Designing an antibody Fv against PPT2

The target is human lysosomal thioesterase PPT2: SYKPVIVVHGLFDSSYSFRHLLEYINETHPGTVVTVLDLFDGRESLRPLWEQVQGFREAVVPIMAKAPQGVHLICYSQGGLVCRALLSVMDDHNVDSFISLSSPQMGQYGDTDYLKWLFPTSMRSNLYRICYSPWGQEFSICNYWHDPHHDDLYLNASSFLALINGERDHPNATVWRKNFLRVGHLVLIGGPDDGVITPWQSSFFGFYDANETVLEMEEQLVYLRDSFGLKTLLARGAIVRCPMAGISHTAWHSNRTLYETCIEPWLS

The starting Fv, numbered sequentially along each chain, is: VH: QVQLVQSGAEVKKPGSSVKVSCKASGGTFSSYAISWVRQAPGQGLEYLGYIIPIFGTANYNEKFKGRVTITADKSTSTAYMELSSLRSEDTAVYYCARVDLDEYGSYGMDVWGQGTMVTVSS VL: DVVMTQSPLSLPVTLGQPASISCRSSQSLVWRDGNTYLNWFQQRPGQSPRRLIYKVSDRDSGVPDRFSGSGSGTDFTLKISRVEAEDVGVYYCMQGTHWPYTFGQGTKLEIK

Computed backbone of the complex, before any changes:
Amino acid sequence: SYKPVIVVHGLFDSSYSFRHLLEYINETHPGTVVTVLDLFDGRESLRPLWEQVQGFREAVVPIMAKAPQGVHLICYSQGGLVCRALLSVMDDHNVDSFISLSSPQMGQYGDTDYLKWLFPTSMRSNLYRICYSPWGQEFSICNYWHDPHHDDLYLNASSFLALINGERDHPNATVWRKNFLRVGHLVLIGGPDDGVITPWQSSFFGFYDANETVLEMEEQLVYLRDSFGLKTLLARGAIVRCPMAGISHTAWHSNRTLYETCIEPWLS
Amino acid sequence: QVQLVQSGAEVKKPGSSVKVSCKASGGTFSSYAISWVRQAPGQGLEYLGYIIPIFGTANYNEKFKGRVTITADKSTSTAYMELSSLRSEDTAVYYCARVDLDEYGSYGMDVWGQGTMVTVSS
Amino acid sequence: DVVMTQSPLSLPVTLGQPASISCRSSQSLVWRDGNTYLNWFQQRPGQSPRRLIYKVSDRDSGVPDRFSGSGSGTDFTLKISRVEAEDVGVYYCMQGTHWPYTFGQGTKLEIK
Repeated sequence: SYKPVIVVHGLFDSSYSFRHLLEYINETHPGTVVTVLDLFDGRESLRPLWEQVQGFREAVVPIMAKAPQGVHLICYSQGGLVCRALLSVMDDHNVDSFISLSSPQMGQYGDTDYLKWLFPTSMRSNLYRICYSPWGQEFSICNYWHDPHHDDLYLNASSFLALINGERDHPNATVWRKNFLRVGHLVLIGGPDDGVITPWQSSFFGFYDANETVLEMEEQLVYLRDSFGLKTLLARGAIVRCPMAGISHTAWHSNRTLYETCIEPWLS
Repeated sequence: QVQLVQSGAEVKKPGSSVKVSCKASGGTFSSYAISWVRQAPGQGLEYLGYIIPIFGTANYNEKFKGRVTITADKSTSTAYMELSSLRSEDTAVYYCARVDLDEYGSYGMDVWGQGTMVTVSS
Repeated sequence: DVVMTQSPLSLPVTLGQPASISCRSSQSLVWRDGNTYLNWFQQRPGQSPRRLIYKVSDRDSGVPDRFSGSGSGTDFTLKISRVEAEDVGVYYCMQGTHWPYTFGQGTKLEIK
């Protein structure tokens, strides 16, 4: 029998969005128990990410307890950040495959389309004014907004991303790294035609330097210092990179070729 | 220079709802937060919640959660506050105020509307 | 919720004399970026509140230099070096560090 699969949705999203993914899993892995978590739907996905992590943690505990052989996580967009934080805070998780489906793992510096409300083209250069404030950090988008031109503000103000990346000191950082390293595989999925995740390489732990040149995962300070375990995981052969062109942000969970290529092999 | 102009006074019966508007002019509506604060006659100030219009959602004081709805219309640069299930103790002047989120700024309610008196009586 | 306590609640002052209003919070108002989001507002009779001071000590544009703010952590003070007739009104402190944001009870300044 196959390990249970837990699905975590993204910003402005709900469990219904994954109906095609569920169909694909049923066809290739019949009998698999798949749970799409129905929490923080729609506008509730703008709640602070730590609040979301706590709620999703409460939901996954009984599922993991019923599956001592392990579970898989499929986590879409903002949901991939929730899942990574879950793996850090849970010292007793039994996740084999963590599948990150076009998630802004190193942050977001996108001009407009991702958020589905009107951003003037210039807003990405000014959004730091909103996000790096007590008022802004009460919203999930700001918890992972990463302006490469205001890195000092990011490092000081981020309530979430700077902490789970080990970019700002936290007394639990060592324990979080240990817990995250319990994962069997980290499967990174994304592509250049996503249109929302900016830079799209954020899904592979790449990100902009101050000149907006993308540095890949292995060039990032958090990788080089192994702040939360990426270097260790890569050395174990536990990181799988599955880039795919031609897929827009809302299509990752409804593209059969993407599923068969990047997801299916990891649902043992 | 930013100005906030609120809708006019309202007289309401208990159990009904009121919706107060706050129209911004000057400045960029999407670059700041709009707060709602009320003041009962002879009393101090009480914070209801705020919206960041670019995110299209509000953060509510738990005391009022379930009765207050705060929205924004970016196309008209107008924020709204709706309070339902009105009681006599909801009689107050309701203010909107801008929170400028500029890093040099000010991070407080630097521009206030003129206030909207809402009277709840039978 | 962070409780903001003002003292005194009523402050009669002679024209030209100094005035001092205290504000104390139930927990530190220092946010993770190092800033302290403590504001002071003035509400003249029949008017909307007007912000005077933000981030403890920074005066808003157009606020006379006779107004000054000071303090740190949990204890804050608004001072008026020489009270003028137009200073009559109610003064509120407010914290913007910890949601939900909260105000002090107000201090009514009167000319005696």

All structures and binding effects here are computed predictions, not measurements.

Problem: If heavy-chain N59E and L101F are adopted, are they worth keeping for binding purposes?

Solution: No, predicted binding declines slightly, and the starting design stays. Heavy-chain Phe101 keeps the leucine's contacts with target Ile130 and Trp135 and adds Arg129 and Ser133. Heavy-chain Asn59 only grazes the target, whereas Glu59 forms a salt bridge with target Arg47 but also lies against Glu138. Repulsion between the two acids may be the cost, though neither swap is tested alone.

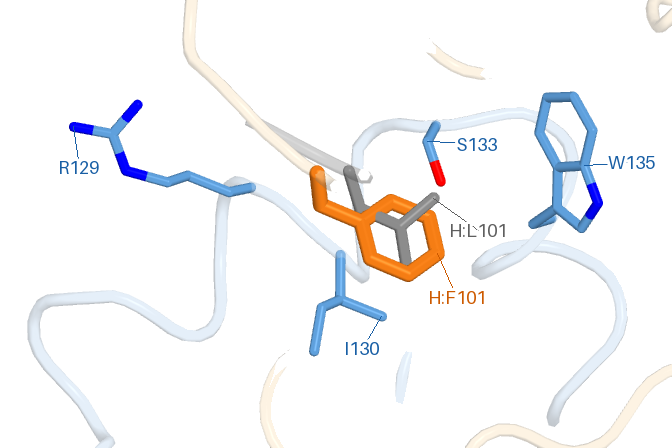
Heavy-chain L101F is shown with the old side chain in gray, the new in orange, and target Arg129, Ile130, Ser133 and Trp135 in blue. Here and below, any dashes link polar atoms that lie close in one sampled model; the text follows the consensus of the predictions, so the two can differ.

Problem: Would you expect heavy-chain E103V with light-chain T97L to loosen the binder's hold on the target?

Solution: No, the modelled hold is about the same, and neither swap is kept. Heavy-chain Glu103 rests on target Tyr128; valine also reaches Tyr132, Leu153 and Arg129, with a backbone hydrogen bond to the last. Light-chain Leu97 settles against target Pro134, which threonine only brushes. Three aromatic binder residues lose contacts elsewhere, perhaps cancelling these gains.

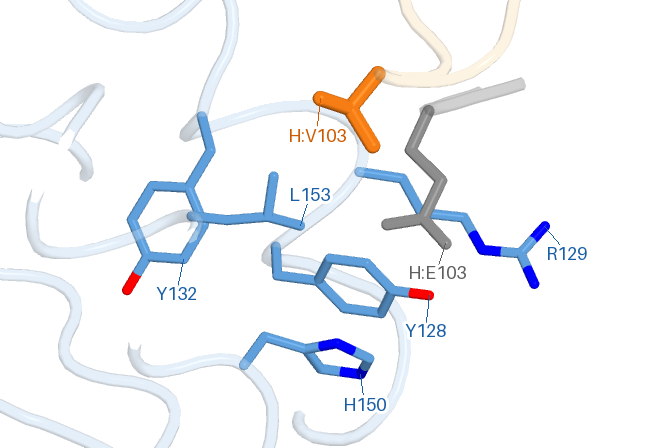
Heavy-chain E103V appears with target Tyr128, Arg129, Tyr132 and Leu153.

Problem: True or false: the design with heavy-chain T57A and light-chain Y101R binds less tightly than the best design so far.

Solution: False; it is predicted to bind more tightly, and both swaps carry forward. Light-chain Arg101 lies against target Trp135, as the tyrosine does, and adds a salt bridge to target Glu138, which also gains a hydrogen bond from heavy-chain Tyr50. Heavy-chain Ala57 keeps target Phe139 but gives up Leu46. Pairing the acid with a positive charge is a plausible cause, although the swaps are not separated.

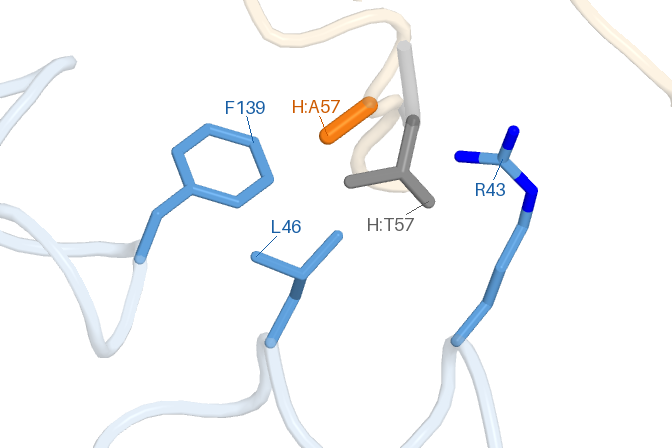
Heavy-chain T57A appears with target Arg43, Leu46 and Phe139.

Problem: Are heavy-chain N59T and L101F worth adopting for the sake of binding?

Solution: Not especially; computed binding barely changes, and both are set aside. Heavy-chain Phe101 again adds target Arg129 and Ser133, but Thr59 loses the hydrogen bond that the asparagine now makes to target Arg47. The gain and loss may balance.

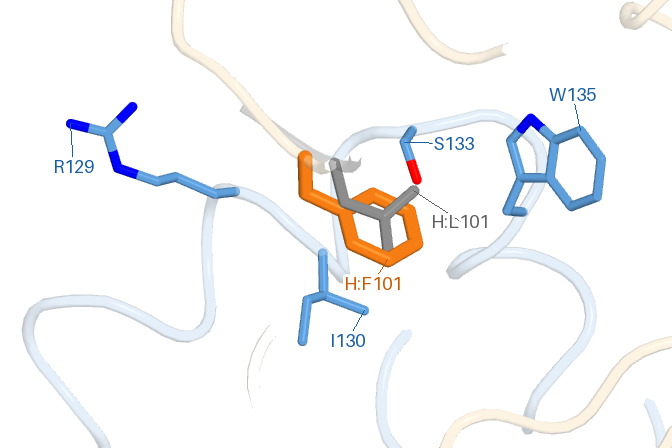
Heavy-chain L101F appears with target Arg129, Ile130, Ser133 and Trp135.

Problem: Would you expect heavy-chain L101F and D102G to loosen the hold?

Solution: No, they tighten the predicted hold slightly, and both join the best design so far. In heavy-chain CDR3, the phenylalanine ring spans target Arg129, Ile130, Ser133 and Trp135, a broader surface than leucine covers. Heavy-chain Asp102 has already lost its initial salt bridge to target Arg129, so glycine, which just skims that residue, probably sacrifices little.

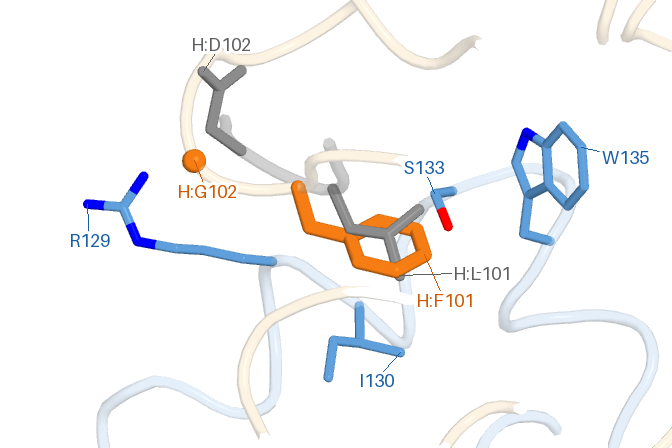
Heavy-chain L101F and D102G appear with target Arg129, Ile130, Ser133 and Trp135.

Problem: True or false: the heavy-chain F55M design binds less tightly than the best design so far.

Solution: False; predicted binding is roughly equal, and phenylalanine stays. This CDR2 ring sits among target Leu127, Ile130, Phe139, Ile141 and Cys142. Methionine keeps the last three and adds a backbone hydrogen bond to target Tyr114. The greasy patch seems to accept a flexible hydrophobic side chain as well as a ring.

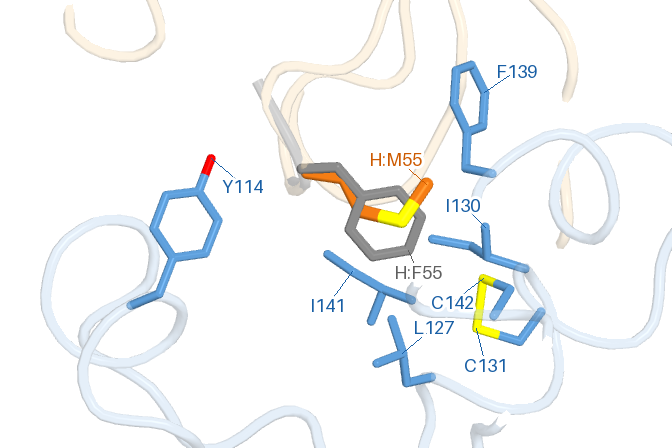
Heavy-chain F55M appears with target Tyr114, Leu127, Ile130, Phe139, Ile141 and Cys142.

Problem: If heavy-chain G27Y and light-chain G96S are adopted, do they earn their place?

Solution: Not especially; modelled binding hardly moves, and neither is retained. Heavy-chain position 27, in CDR1, makes no lasting target contact as glycine or tyrosine. Light-chain Ser96, in CDR3, turns a glancing contact with target Trp135 into close packing, without evident benefit here.

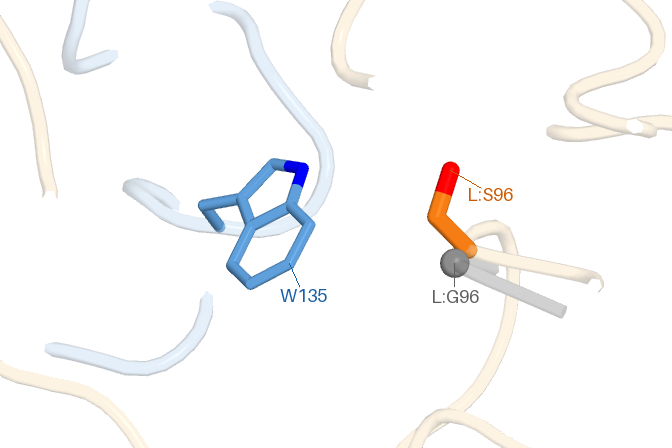
Light-chain G96S appears with target Trp135.

Problem: Would you expect heavy-chain G56E to weaken the binder's grip?

Solution: No, the predicted grip is essentially unchanged, and glycine stays. The glutamate preserves this CDR2 position's backbone hydrogen bond to target Arg43 and adds a salt bridge to it. However, heavy-chain Tyr47, Ile54 and Phe55 lose packing on target Trp135, Phe119 and Phe139, respectively, which may offset the new charge pair.

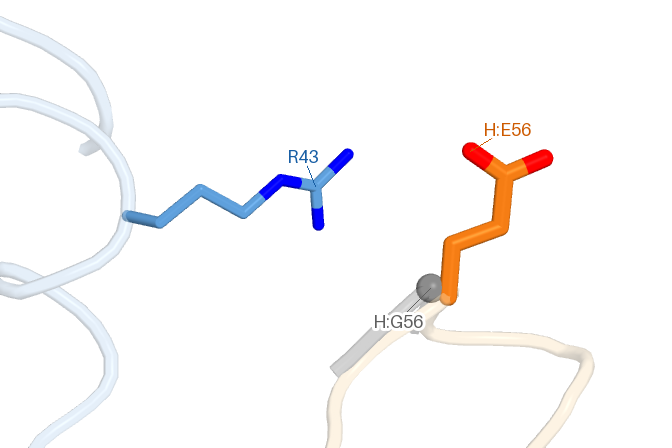
Heavy-chain G56E appears with target Arg43.

Problem: True or false: the design with heavy-chain G108P and light-chain G96S binds less tightly than the best design so far.

Solution: False; computed binding is about equal, so this design is set aside. Both new CDR3 side chains press against target Trp135, where the glycines offer little or nothing, and heavy-chain Ser106 gains a hydrogen bond to it. In possible compensation, heavy-chain Phe55 loses target Phe139, and heavy-chain Tyr107 loses target Ser133 and Pro134.

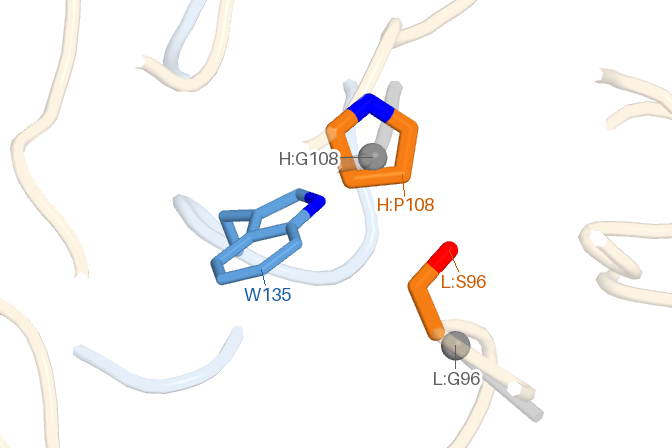
Light-chain G96S and heavy-chain G108P appear with target Trp135.

Problem: Are heavy-chain G56E and G102D, together with light-chain G34S, worth keeping for binding?

Solution: Not especially; predicted binding barely shifts, and none is kept. Heavy-chain Glu56 makes only the backbone hydrogen bond to target Arg43 that glycine already supplies. Heavy-chain Asp102, like glycine, merely grazes target Arg129, and light-chain position 34 has no stable contact either way. An acid placed near an arginine does not guarantee a salt bridge.

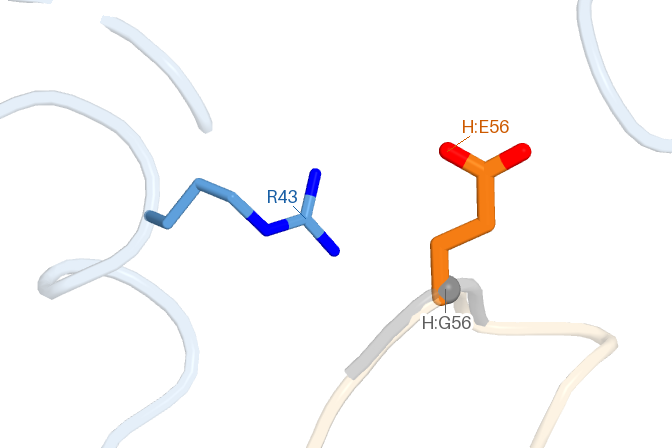
Heavy-chain G56E appears with target Arg43.

Problem: Would you expect heavy-chain G108P with light-chain G34S and G96S to loosen the hold?

Solution: No, the modelled hold tightens slightly, and all three carry forward. Heavy-chain Pro108 and light-chain Ser96 again close around target Trp135, and heavy-chain Ser106 hydrogen-bonds to it, while heavy-chain Tyr107 loses its packing. The only addition to the earlier pair is light-chain Ser34, in CDR1, which has no lasting target contact. Its own contacts therefore do not explain the gain, and any effect is presumably indirect.

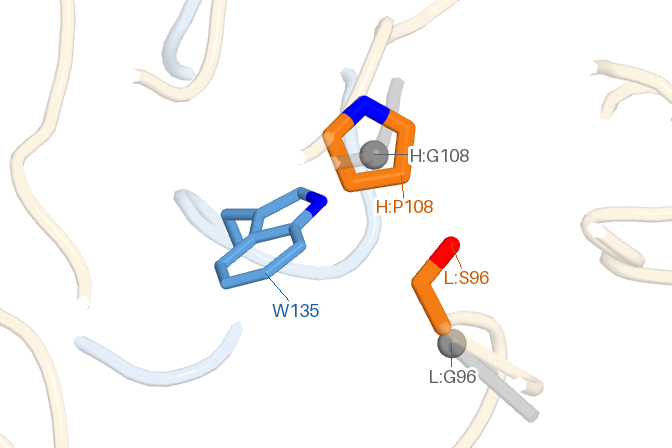
Heavy-chain G108P and light-chain G96S appear with target Trp135.

Problem: True or false: the heavy-chain Y50I design binds less tightly than the best design so far.

Solution: True, it is predicted to bind less tightly, and tyrosine stays. Heavy-chain Tyr50, in CDR2, lies against target Trp135 and Phe139 and hydrogen-bonds to Glu138 and the Trp135 backbone. Isoleucine retains only the Trp135 packing. Since this swap stands alone, it suggests that the site favors the tyrosine's ring and hydroxyl over a merely greasy side chain.

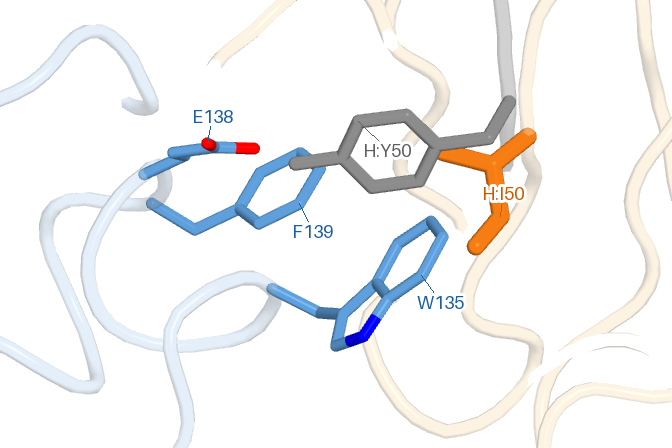
Heavy-chain Y50I appears with target Trp135, Glu138 and Phe139.

Problem: If heavy-chain G27Y and G102D are adopted, does binding benefit?

Solution: Not especially; computed binding stays about level, and both are dropped. Heavy-chain Tyr27 again finds no steady partner, and Asp102 brushes target Arg129 much as glycine does. The interface is essentially the same.

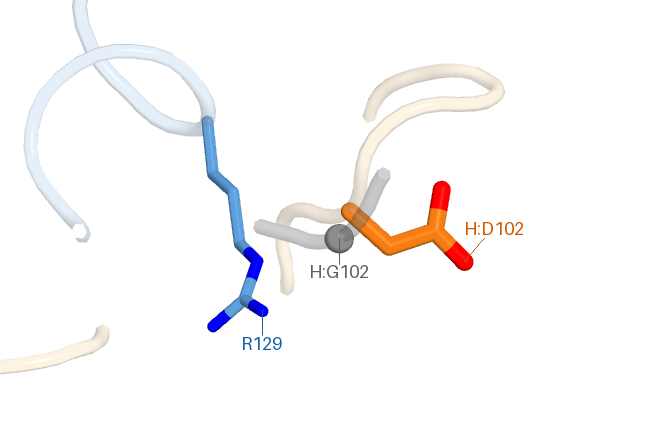
Heavy-chain G102D appears with target Arg129.

Problem: Would you expect heavy-chain F101Y to loosen the hold?

Solution: No, the predicted hold is much the same, and phenylalanine remains. Both rings cover target Arg129, Ile130, Ser133 and Trp135. The added hydroxyl finds no hydrogen bond on the target, which may be why it makes so little difference.

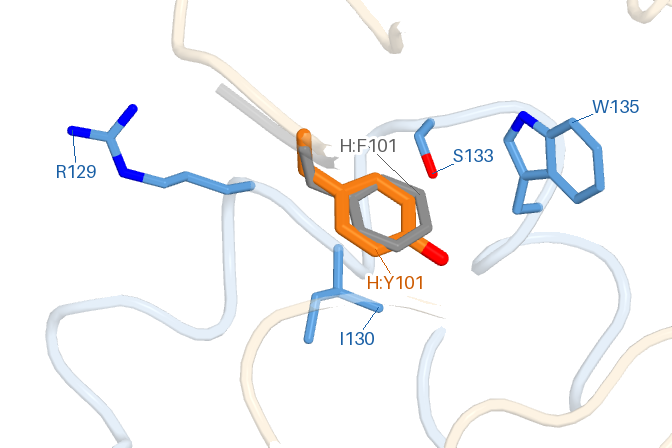
Heavy-chain F101Y appears with target Arg129, Ile130, Ser133 and Trp135.

The best design overall carries heavy-chain T57A, L101F, D102G and G108P with light-chain G34S, G96S and Y101R. It is predicted to bind far better than the starting design, and its interface is modelled with confidence.

Its sequence is: VH: QVQLVQSGAEVKKPGSSVKVSCKASGGTFSSYAISWVRQAPGQGLEYLGYIIPIFGAANYNEKFKGRVTITADKSTSTAYMELSSLRSEDTAVYYCARVDFGEYGSYPMDVWGQGTMVTVSS VL: DVVMTQSPLSLPVTLGQPASISCRSSQSLVWRDSNTYLNWFQQRPGQSPRRLIYKVSDRDSGVPDRFSGSGSGTDFTLKISRVEAEDVGVYYCMQSTHWPRTFGQGTKLEIK

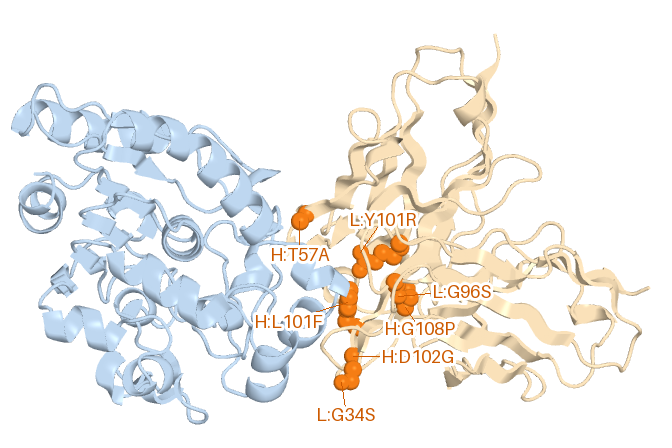
The final complex shows the target in pale blue and the binder in pale orange, with side chains that differ from the start as orange spheres.

The predictions favor a binder that surrounds target Trp135 and satisfies nearby Glu138. The clearest preference is for tyrosine at heavy-chain 50, which engages both. Arginine at light-chain 101, an aromatic ring at heavy-chain 101, proline at heavy-chain 108 and serine at light-chain 96 also line this site, though their gains appear only in combinations. Alongside, hydrophobic heavy-chain residues 52, 54, 55 and 57 cover the patch around target Leu127, Ile130 and Phe139, with phenylalanine or methionine serving at 55. Light-chain Trp31 supplies a broad ring against target Tyr132 through Pro134.

The predictions argue against trading heavy-chain Tyr50 for isoleucine and, more tentatively, against an acid at heavy-chain 59 beside target Glu138. They show no clear reward for acids near target Arg43 or Arg129, or for new contacts that come at the expense of existing packing.